# A nanobody against thioredoxin-dependent peroxiredoxin

The surface covered by this nanobody was a stretch of strand and loop on thioredoxin-dependent peroxiredoxin, mixing methionine and tyrosine side chains with basic ones, plus a neighboring proline-containing loop.

Target sequence: MPVMTASSPRTDLQPGDRAPDFTLSASGGRTVSSAELKGKPYLLYFYPKADTPGCTTQACGLQEVLPKFEADGLTIIGVSPDPVAKIEKFATKYGLQFPLASDEDHAVAEAYGTWVEKSMYGRTYMGMERSSFLVDGQGIIRNVWRKVKPATHAALVAEAFRDLSSGA

Starting nanobody: QVQLVETGGGLVQAGGSLRLSCAASGNISGIYAFGWFRQAPGKQRELVAAIDEDGNTLYADSVKGRFTISRDNTKGSVYLQMNSLKPEDTAVYYCAAELERRSGARYAYWGRGTQVTVSS

Predicted structure:
């Protein structure tokens, strides 16, 4: 019988920490990488599964404000464990124009501490925790939101990015 | 406080398919996970499939690749698509909703069940 493992240690990233590097395949035939974002602020958010209610609400909320964020110099990247093909269908279905990246082996999620132990009906499993990281142009984490509520996410990011831009 | 109503059960030949539906009503905003369980005569109730609020799924080994759980958030419904059915799948199938109290304790509401019979 398999042994059920309780948990693995996870990274506890805080504001002020250097954001872990990444290179991932993404929607729109793109590759997204931390190296290409050097000098630019970005939002890296993690969502559990494409085309589910919370993930759709969150992505659509960001899409609504995307033009303003892009005009102000903020790049948005979403990350899920789904295959690129599923992510592409999700992006097309909802008209999502920012990159949605695939982390099938969950290595980036592990580096960000978002691949966590969950349970339902007394059975444990690993899954992606809905989390969001605002990273400045020097690659330093400025905000960490874990267990993010989808409907409020875009407003939280807008407030934090205004503070980052104003020096507040 | 949560009511669960299953539909879609019936008689089907081996190799066939059925789609079970479960409509949840009442105070459904607190549901952490939905599940489908089954109980054959003389057997213990067993988890067949479960889906959490984030869309993560669990399946019993005996149904992996054949059954798919999904949920429709606009209707508060959960579904079980059952393909390549075998006589061993014959059971009463129950919909369940798992909630979490403020204390962190988990508890479940159950539907009345729907009979699935797979003939050889």
């Amino acid at each position: 019988m398999p042994v059920m493992t309780a948990s693995s240690p996870r990274t506890d990233l805080q504001p002020g920490d250097r954001a872990p590097d990444f290179t991932l395949s993404a929607s729109g035939g793109r590759t997204v990488s931390s190296a290409e974002l050097k000098g630019k602020p970005y939002l890296l958010y993690f969502y559990p599964k494409a085309d589910t209610p919370g993930c759709t609400t969150q992505a659509c909320g960001l899409q609504e404000v995307l033009p303003k964020f892009e005009a102000d110099g903020l790049t948005i990247i979403g990350v899920s464990p789904d295959p690129v093909a599923k992510i592409e269908k999700f992006a097309t279905k909802y008209g999502l124009q920012f990159p949605l990246a695939s982390d099938e082996d969950h290595a980036v999620a592990e580096a960000y501490g978002t691949w966590v132990e969950k349970s339902m009906y007394g059975r444990t499993y690993m899954g992606m925790e809905r989390s969001s990281f605002l990273v400045d142009g020097q690659g330093i984490i400025r905000n960490v939101w874990r267990k993010v509520k989808p409907a409020t996410h875009a407003a939280l990011v807008a407030e934090a990015f205004r503070d980052l831009s104003s020096g507040a | 406080q949560v009511q669960l109503v299953e539909t879609g059960g019936g008689l089907v030949q081996a190799g066939g398919s059925l789609r079970l539906s479960c409509a949840a009503s009442g105070n459904i905003s607190g549901i952490y996970a939905f599940g489908w369980f089954r109980q054959a005569p003389g057997k213990q109730r067993e988890l067949v499939a479960a889906i959490d609020e984030d869309g993560n799924t669990l399946y019993a080994d005996s149904v992996k690749g054949r059954f798919t759980i999904s949920r429709d958030n606009t209707k508060g419904s959960v579904y079980l698509q059952m393909n390549s059915l075998k006589p061993e799948d014959t059971a009463v199938y129950y919909c369940a909703a798992e909630l979490e109290r403020r204390s962190g304790a988990r508890y479940a509401y159950w539907g009345r069940g729907t009979q699935v019979t797979v003939s050889s």

Numbering runs sequentially along each chain, without an antibody scheme. All structures and effects on binding were computed, not measured.

At the start, the target's Met120 and Tyr121 lay against all three CDRs, while CDR2 also reached its Pro48, Lys118, Tyr125 and Arg130. Each candidate was made from the best design so far and compared with it.

## CDR3 and the target's Tyr121

The model suggested that E98P left affinity far lower. The binder's Glu98 had rested against the target's Met120 and Tyr121 and hydrogen bonded to the latter. Proline kept only the Tyr121 contact, and hydrogen bonds from the binder's Ala33 and Arg106 vanished too. Its rigid ring and missing backbone NH probably suited this loop poorly.

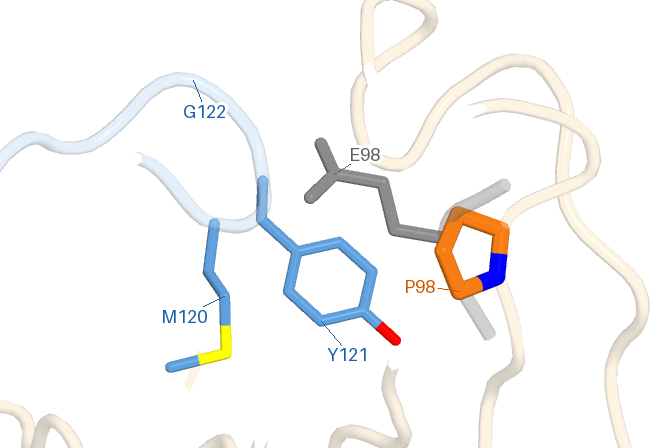
E98P near target Met120 and Tyr121, with the old side chain gray, the new one orange and target residues blue. In every panel, a dashed line is a polar contact in that particular model; the discussion ignores those that don't recur across predictions.

Our model estimated that F34M/A108V boosted binding, and both edits were carried forward. Position 34 only grazed the target's Tyr121 either way, but Val108 reached a ring that alanine had hardly met, and the binder's Ala33 settled against it too. Better nonpolar enclosure plausibly outweighed a lost Glu98 backbone hydrogen bond.

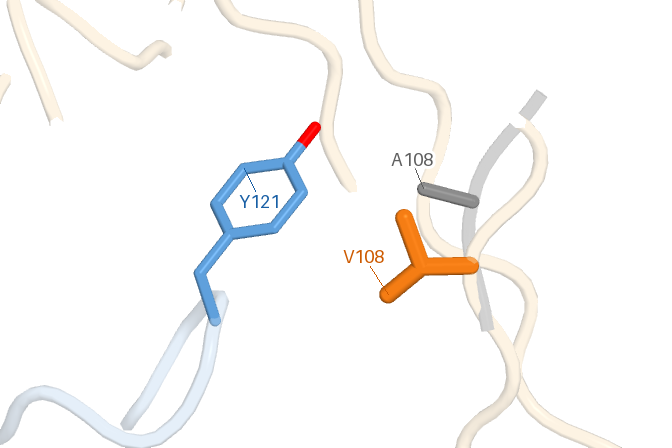
A108V beside target Tyr121.

## CDR2 and the basic patch

With N56D, predicted affinity increased, making this the best design so far. Aspartate kept asparagine's contact with the target's Tyr125 and added a salt bridge to Lys118, as did the binder's Asp52. Charge pairing likely repaid the loss of a Gly55 backbone hydrogen bond.

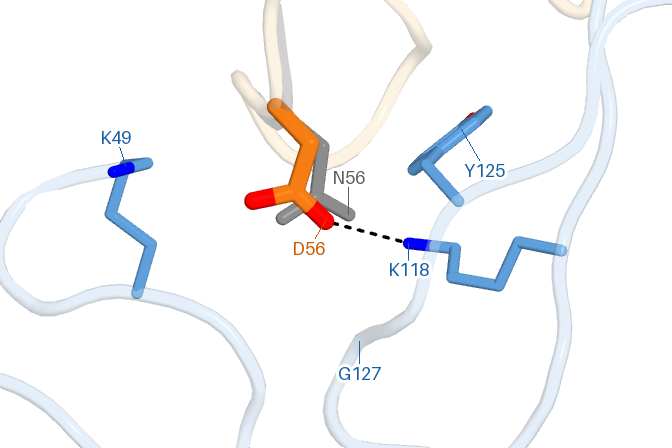
N56D among target Lys49, Lys118 and Tyr125.

For D54N/D56Q, computed binding went downward. Both binder aspartates had formed salt bridges with the target's Lys118. The amides offered only hydrogen bonds, Asn54 to Arg130 and Gln56 to Lys118, apparently a poor substitute for negative charge on this basic patch.

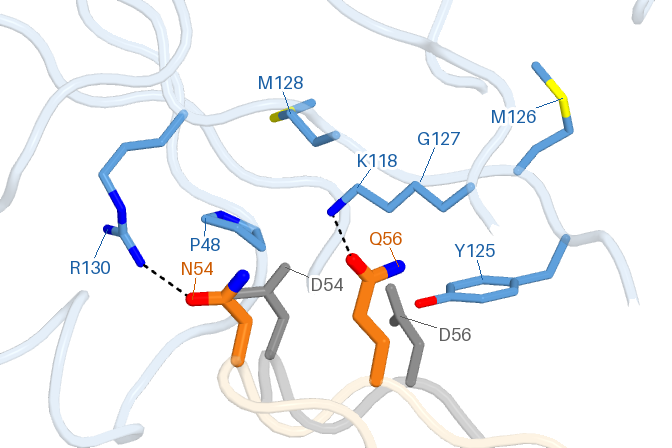
D54N/D56Q with target Pro48, Lys118 and Arg130.

D52T/R106Y made the modelled interaction weaker. Threonine still touched the target's Met120 but gave up Asp52's salt bridge to Lys118 and hydrogen bond to Tyr125. Tyr106 dropped arginine's bond to the target's Ser119 backbone and found no lasting partner. Either loss could have mattered.

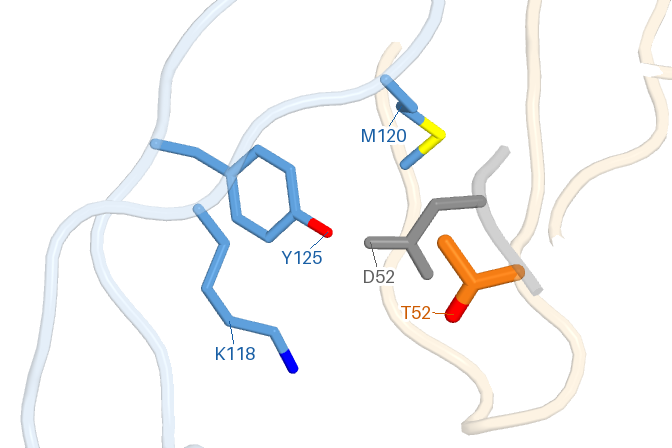
D52T facing target Lys118, Met120 and Tyr125.

## Around the target's Met120 and Tyr125

The prediction for Y32W was about unchanged, so tyrosine stayed. The binder's Tyr32 had by then been leaning on the target's Met120 and hydrogen bonding to Tyr125. Tryptophan instead lay along Lys118 and bonded to the Ser119 backbone, seemingly an even trade.

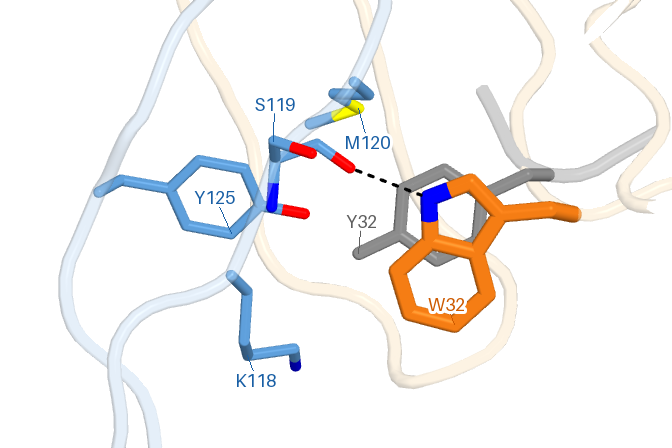
Y32W near target Lys118, Ser119, Met120 and Tyr125.

The model put affinity lower for Y32N/A50I. Asn32 reached the target's Ser119 backbone as tryptophan had, but without a ring to replace the lost Met120 contact. Ile50 touched the same Met120 and Tyr121 as alanine, so its bulk bought no new partner and may have crowded them.

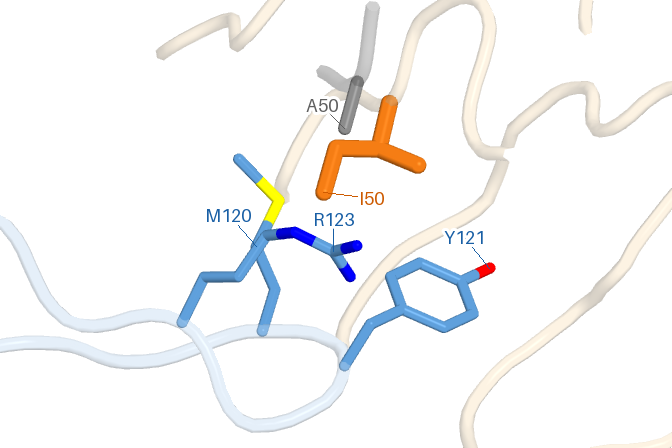
A50I against target Met120 and Tyr121.

By our estimate, D56L/A96I sharply diminished binding. Leu56 touched the target's Pro48, Lys49, Lys118 and Tyr125 but surrendered the salt bridge. Ile96 kept alanine's contacts with Tyr121, yet the binder's Gly35 lost its bond to that residue and Tyr32 lost both partners. Crowding near Tyr121 may have compounded the missing charge.

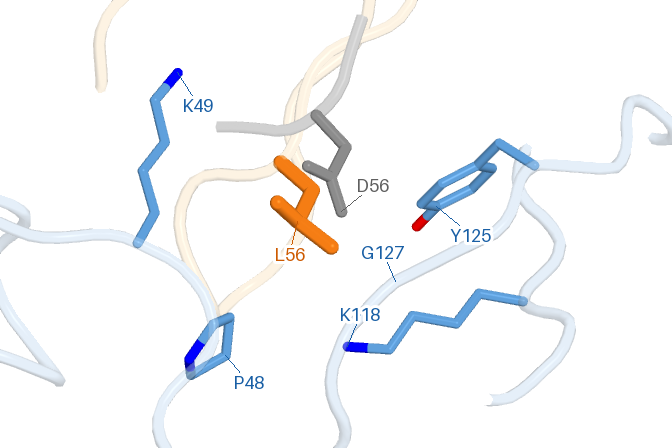
D56L among target Pro48, Lys49, Lys118 and Tyr125.

## Where CDR2 and CDR3 met the target

Under D54F/E98K, predicted affinity fell steeply. The edits removed the binder's Asp54, paired with the target's Lys118, and Glu98, which held Met120 and Tyr121. The model could not place this candidate reliably, so no new contacts could be read. Losing two acids near a basic surface was a plausible cause.

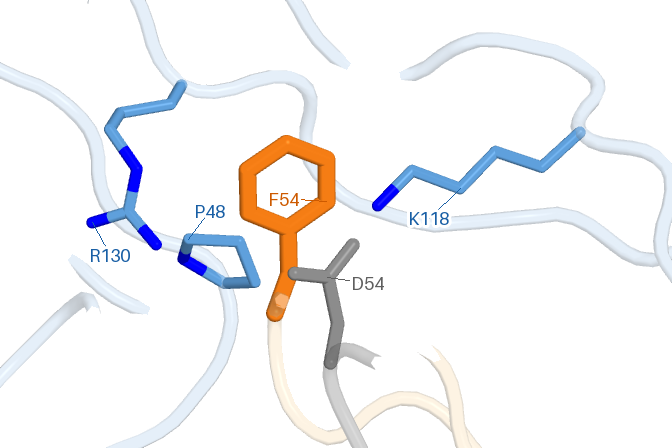
D54F with target Pro48, Lys118 and Arg130.

For M34F/Y107T, computed binding moved neither clearly up nor down, and the pair was not kept. Position 34 remained marginal to the target's Tyr121, position 107 had no lasting contact either way, and the binder's Glu98 regained its backbone bond. Restoring Phe34 at no apparent cost hinted that Val108 had supplied the earlier gain.

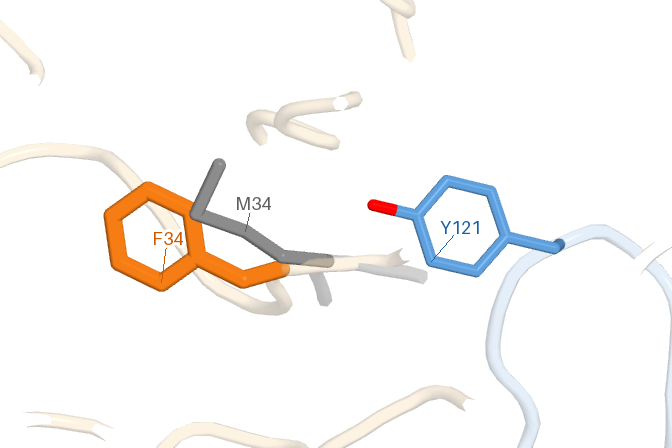
M34F near target Tyr121.

## CDR1 and the CDR2 turn

G35L/D56F was predicted to make the interaction weaker. Leucine lost Gly35's backbone hydrogen bond to the target's Tyr121, and the binder's Ala33 let go of that residue too, suggesting little room for a side chain at 35. Phe56 kept the target's Tyr125 but could not pair with Lys118.

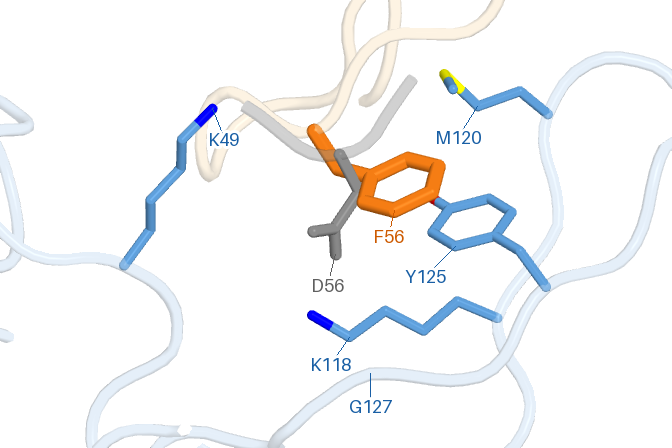
D56F near target Lys118 and Tyr125.

The model also judged binding weakened by D54S. Serine still touched the target's Pro48, but the Lys118 salt bridge disappeared, as did the contact between the binder's Asp52 and the target's Tyr125. This lone edit gave the cleanest evidence that position 54 benefited from an acid.

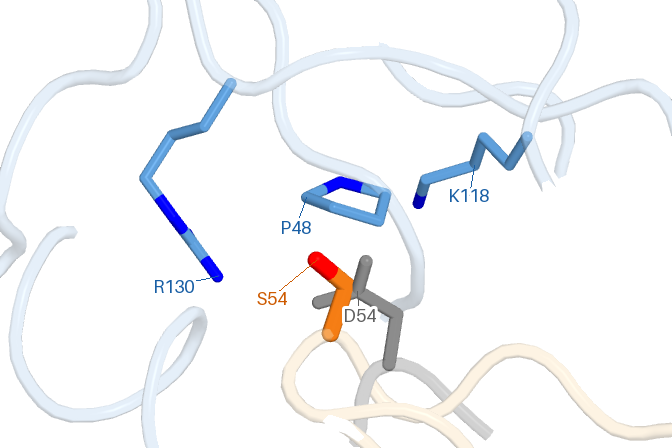
D54S with target Pro48, Lys118 and Arg130.

The model suggested that A33I/G35K left affinity much lower. Both positions lost their backbone hydrogen bonds to the target's Tyr121, and Ile33 also lost Met120. The binder shifted, with its Glu53 forming new bonds to the target's Thr52 and Gly54. The larger side chains probably kept Tyr121 from seating closely.

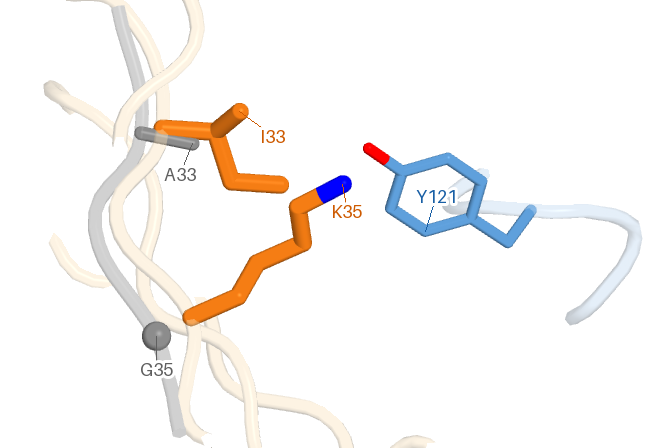
A33I/G35K at target Tyr121, with the old binder laid onto the new pose.

Our model estimated that D54V/G55S reduced binding. Val54 kept the target's Pro48 but lost the Lys118 salt bridge. Ser55 touched and hydrogen bonded to the target's Lys49, which glycine had only brushed, and the binder's Asp56 paired with that lysine. These gains apparently did not replace the acid at 54.

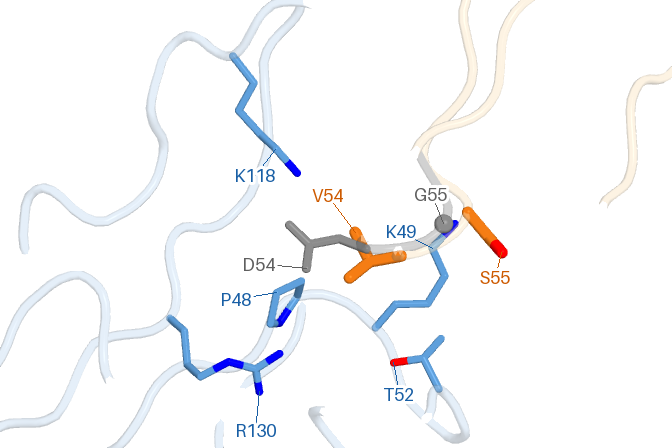
D54V/G55S near target Pro48, Lys49 and Lys118.

With E53R/D56Y, predicted affinity rose, and both edits were carried forward. Position 53 had no lasting contact before or after. Tyr56 lay against the target's Pro48, Lys118, Tyr125 and Gly127 and hydrogen bonded to the Pro48 and Met128 backbones, although the binder's salt bridges from 52 and 56 were lost. A ring anchored by its hydroxyl, which phenylalanine lacked, likely explained the gain, though a longer-range effect of Arg53 could not be excluded.

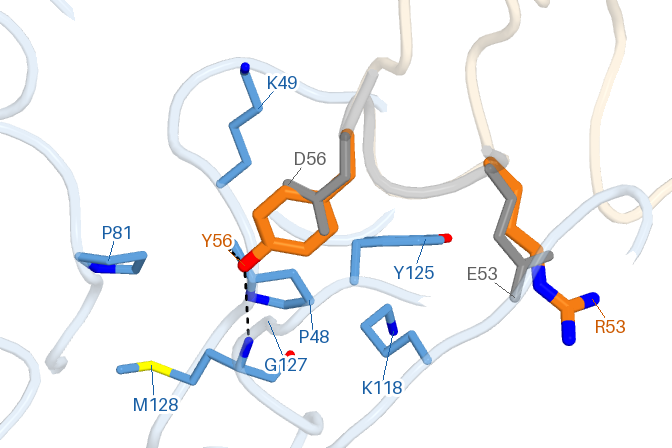
E53R/D56Y with target Pro48, Lys118, Tyr125, Gly127 and Met128.

## The contacts at the target's Met120 and Tyr121

For D52H/A97V, computed binding dropped far. Histidine kept the target's Met120 but lost Asp52's hydrogen bond to Tyr125, and the binder's Tyr32 lost both residues. Position 97 stayed peripheral to Tyr121. The imidazole may have disturbed this cluster, though the valine was never tested alone.

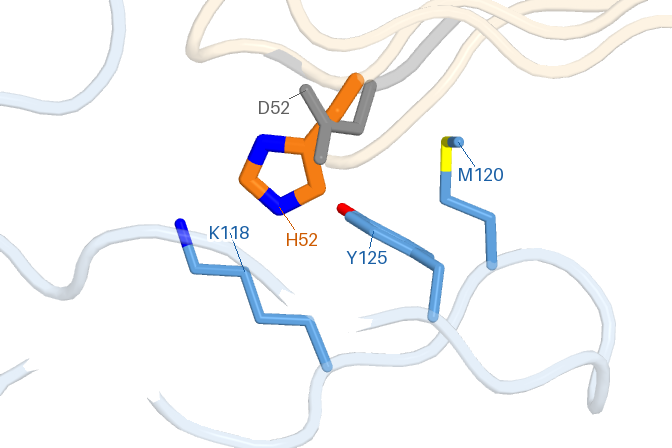
D52H near target Lys118, Met120 and Tyr125.

G35N/R106M made the modelled interaction much weaker. Asn35 lost glycine's backbone bond to the target's Tyr121, and the binder's Ala33 again lost hold of it. Met106 could not reproduce arginine's bond to the target's Ser119 backbone. Even a modest polar side chain seemed unwelcome at 35.

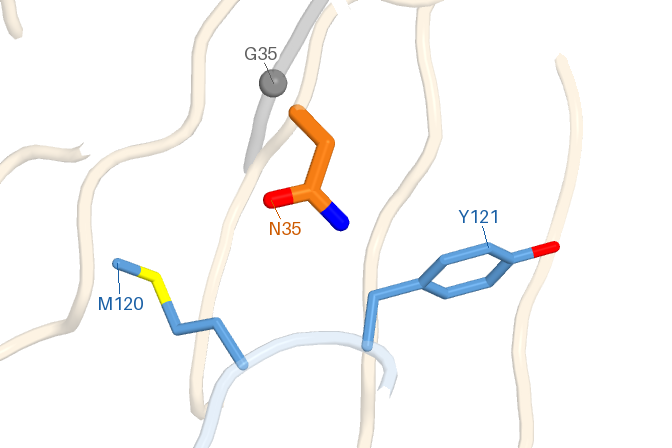
G35N beside target Met120 and Tyr121.

## What this target wants

The best design overall carried F34M/E53R/D56Y/A108V. It was predicted to bind far better than the start, with a confidently modelled interface.

Final nanobody: QVQLVETGGGLVQAGGSLRLSCAASGNISGIYAMGWFRQAPGKQRELVAAIDRDGYTLYADSVKGRFTISRDNTKGSVYLQMNSLKPEDTAVYYCAAELERRSGARYVYWGRGTQVTVSS

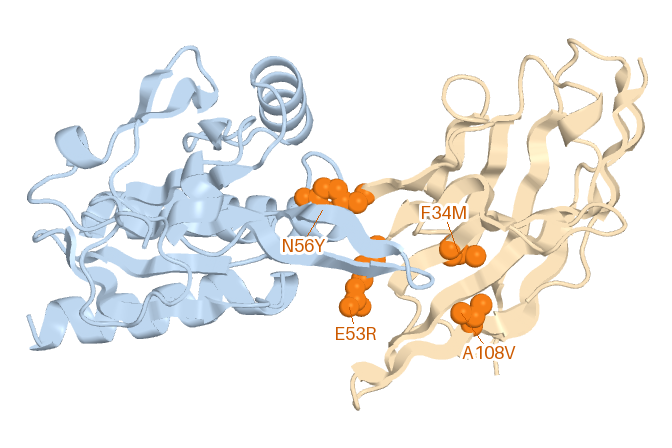
The final complex, target pale blue and binder pale orange, with side chains that differ from the start as orange spheres.

The predictions favored a close fit around the target's Met120 and Tyr121: small binder residues at Ala33, Gly35, Ala50 and Ala96, nonpolar support from Phe37 and Val108, and hydrogen bonds from Glu98 and, to the target's Ser119, Arg106. Position 32 accepted either tyrosine or tryptophan.

In CDR2, they favored Asp52 bonding to the target's Tyr125 and Asp54 facing its Lys118 and Arg130. At 56, aspartate beat asparagine, and the best design used a tyrosine that combined broad contact with hydrogen bonds to the target's backbone.

They argued against proline at 98, removing the acid at 54, purely nonpolar residues at 56, and enlarging the small residues around the target's Tyr121, especially Gly35. The first two warnings had support from single edits, while the others were inferred from pairs.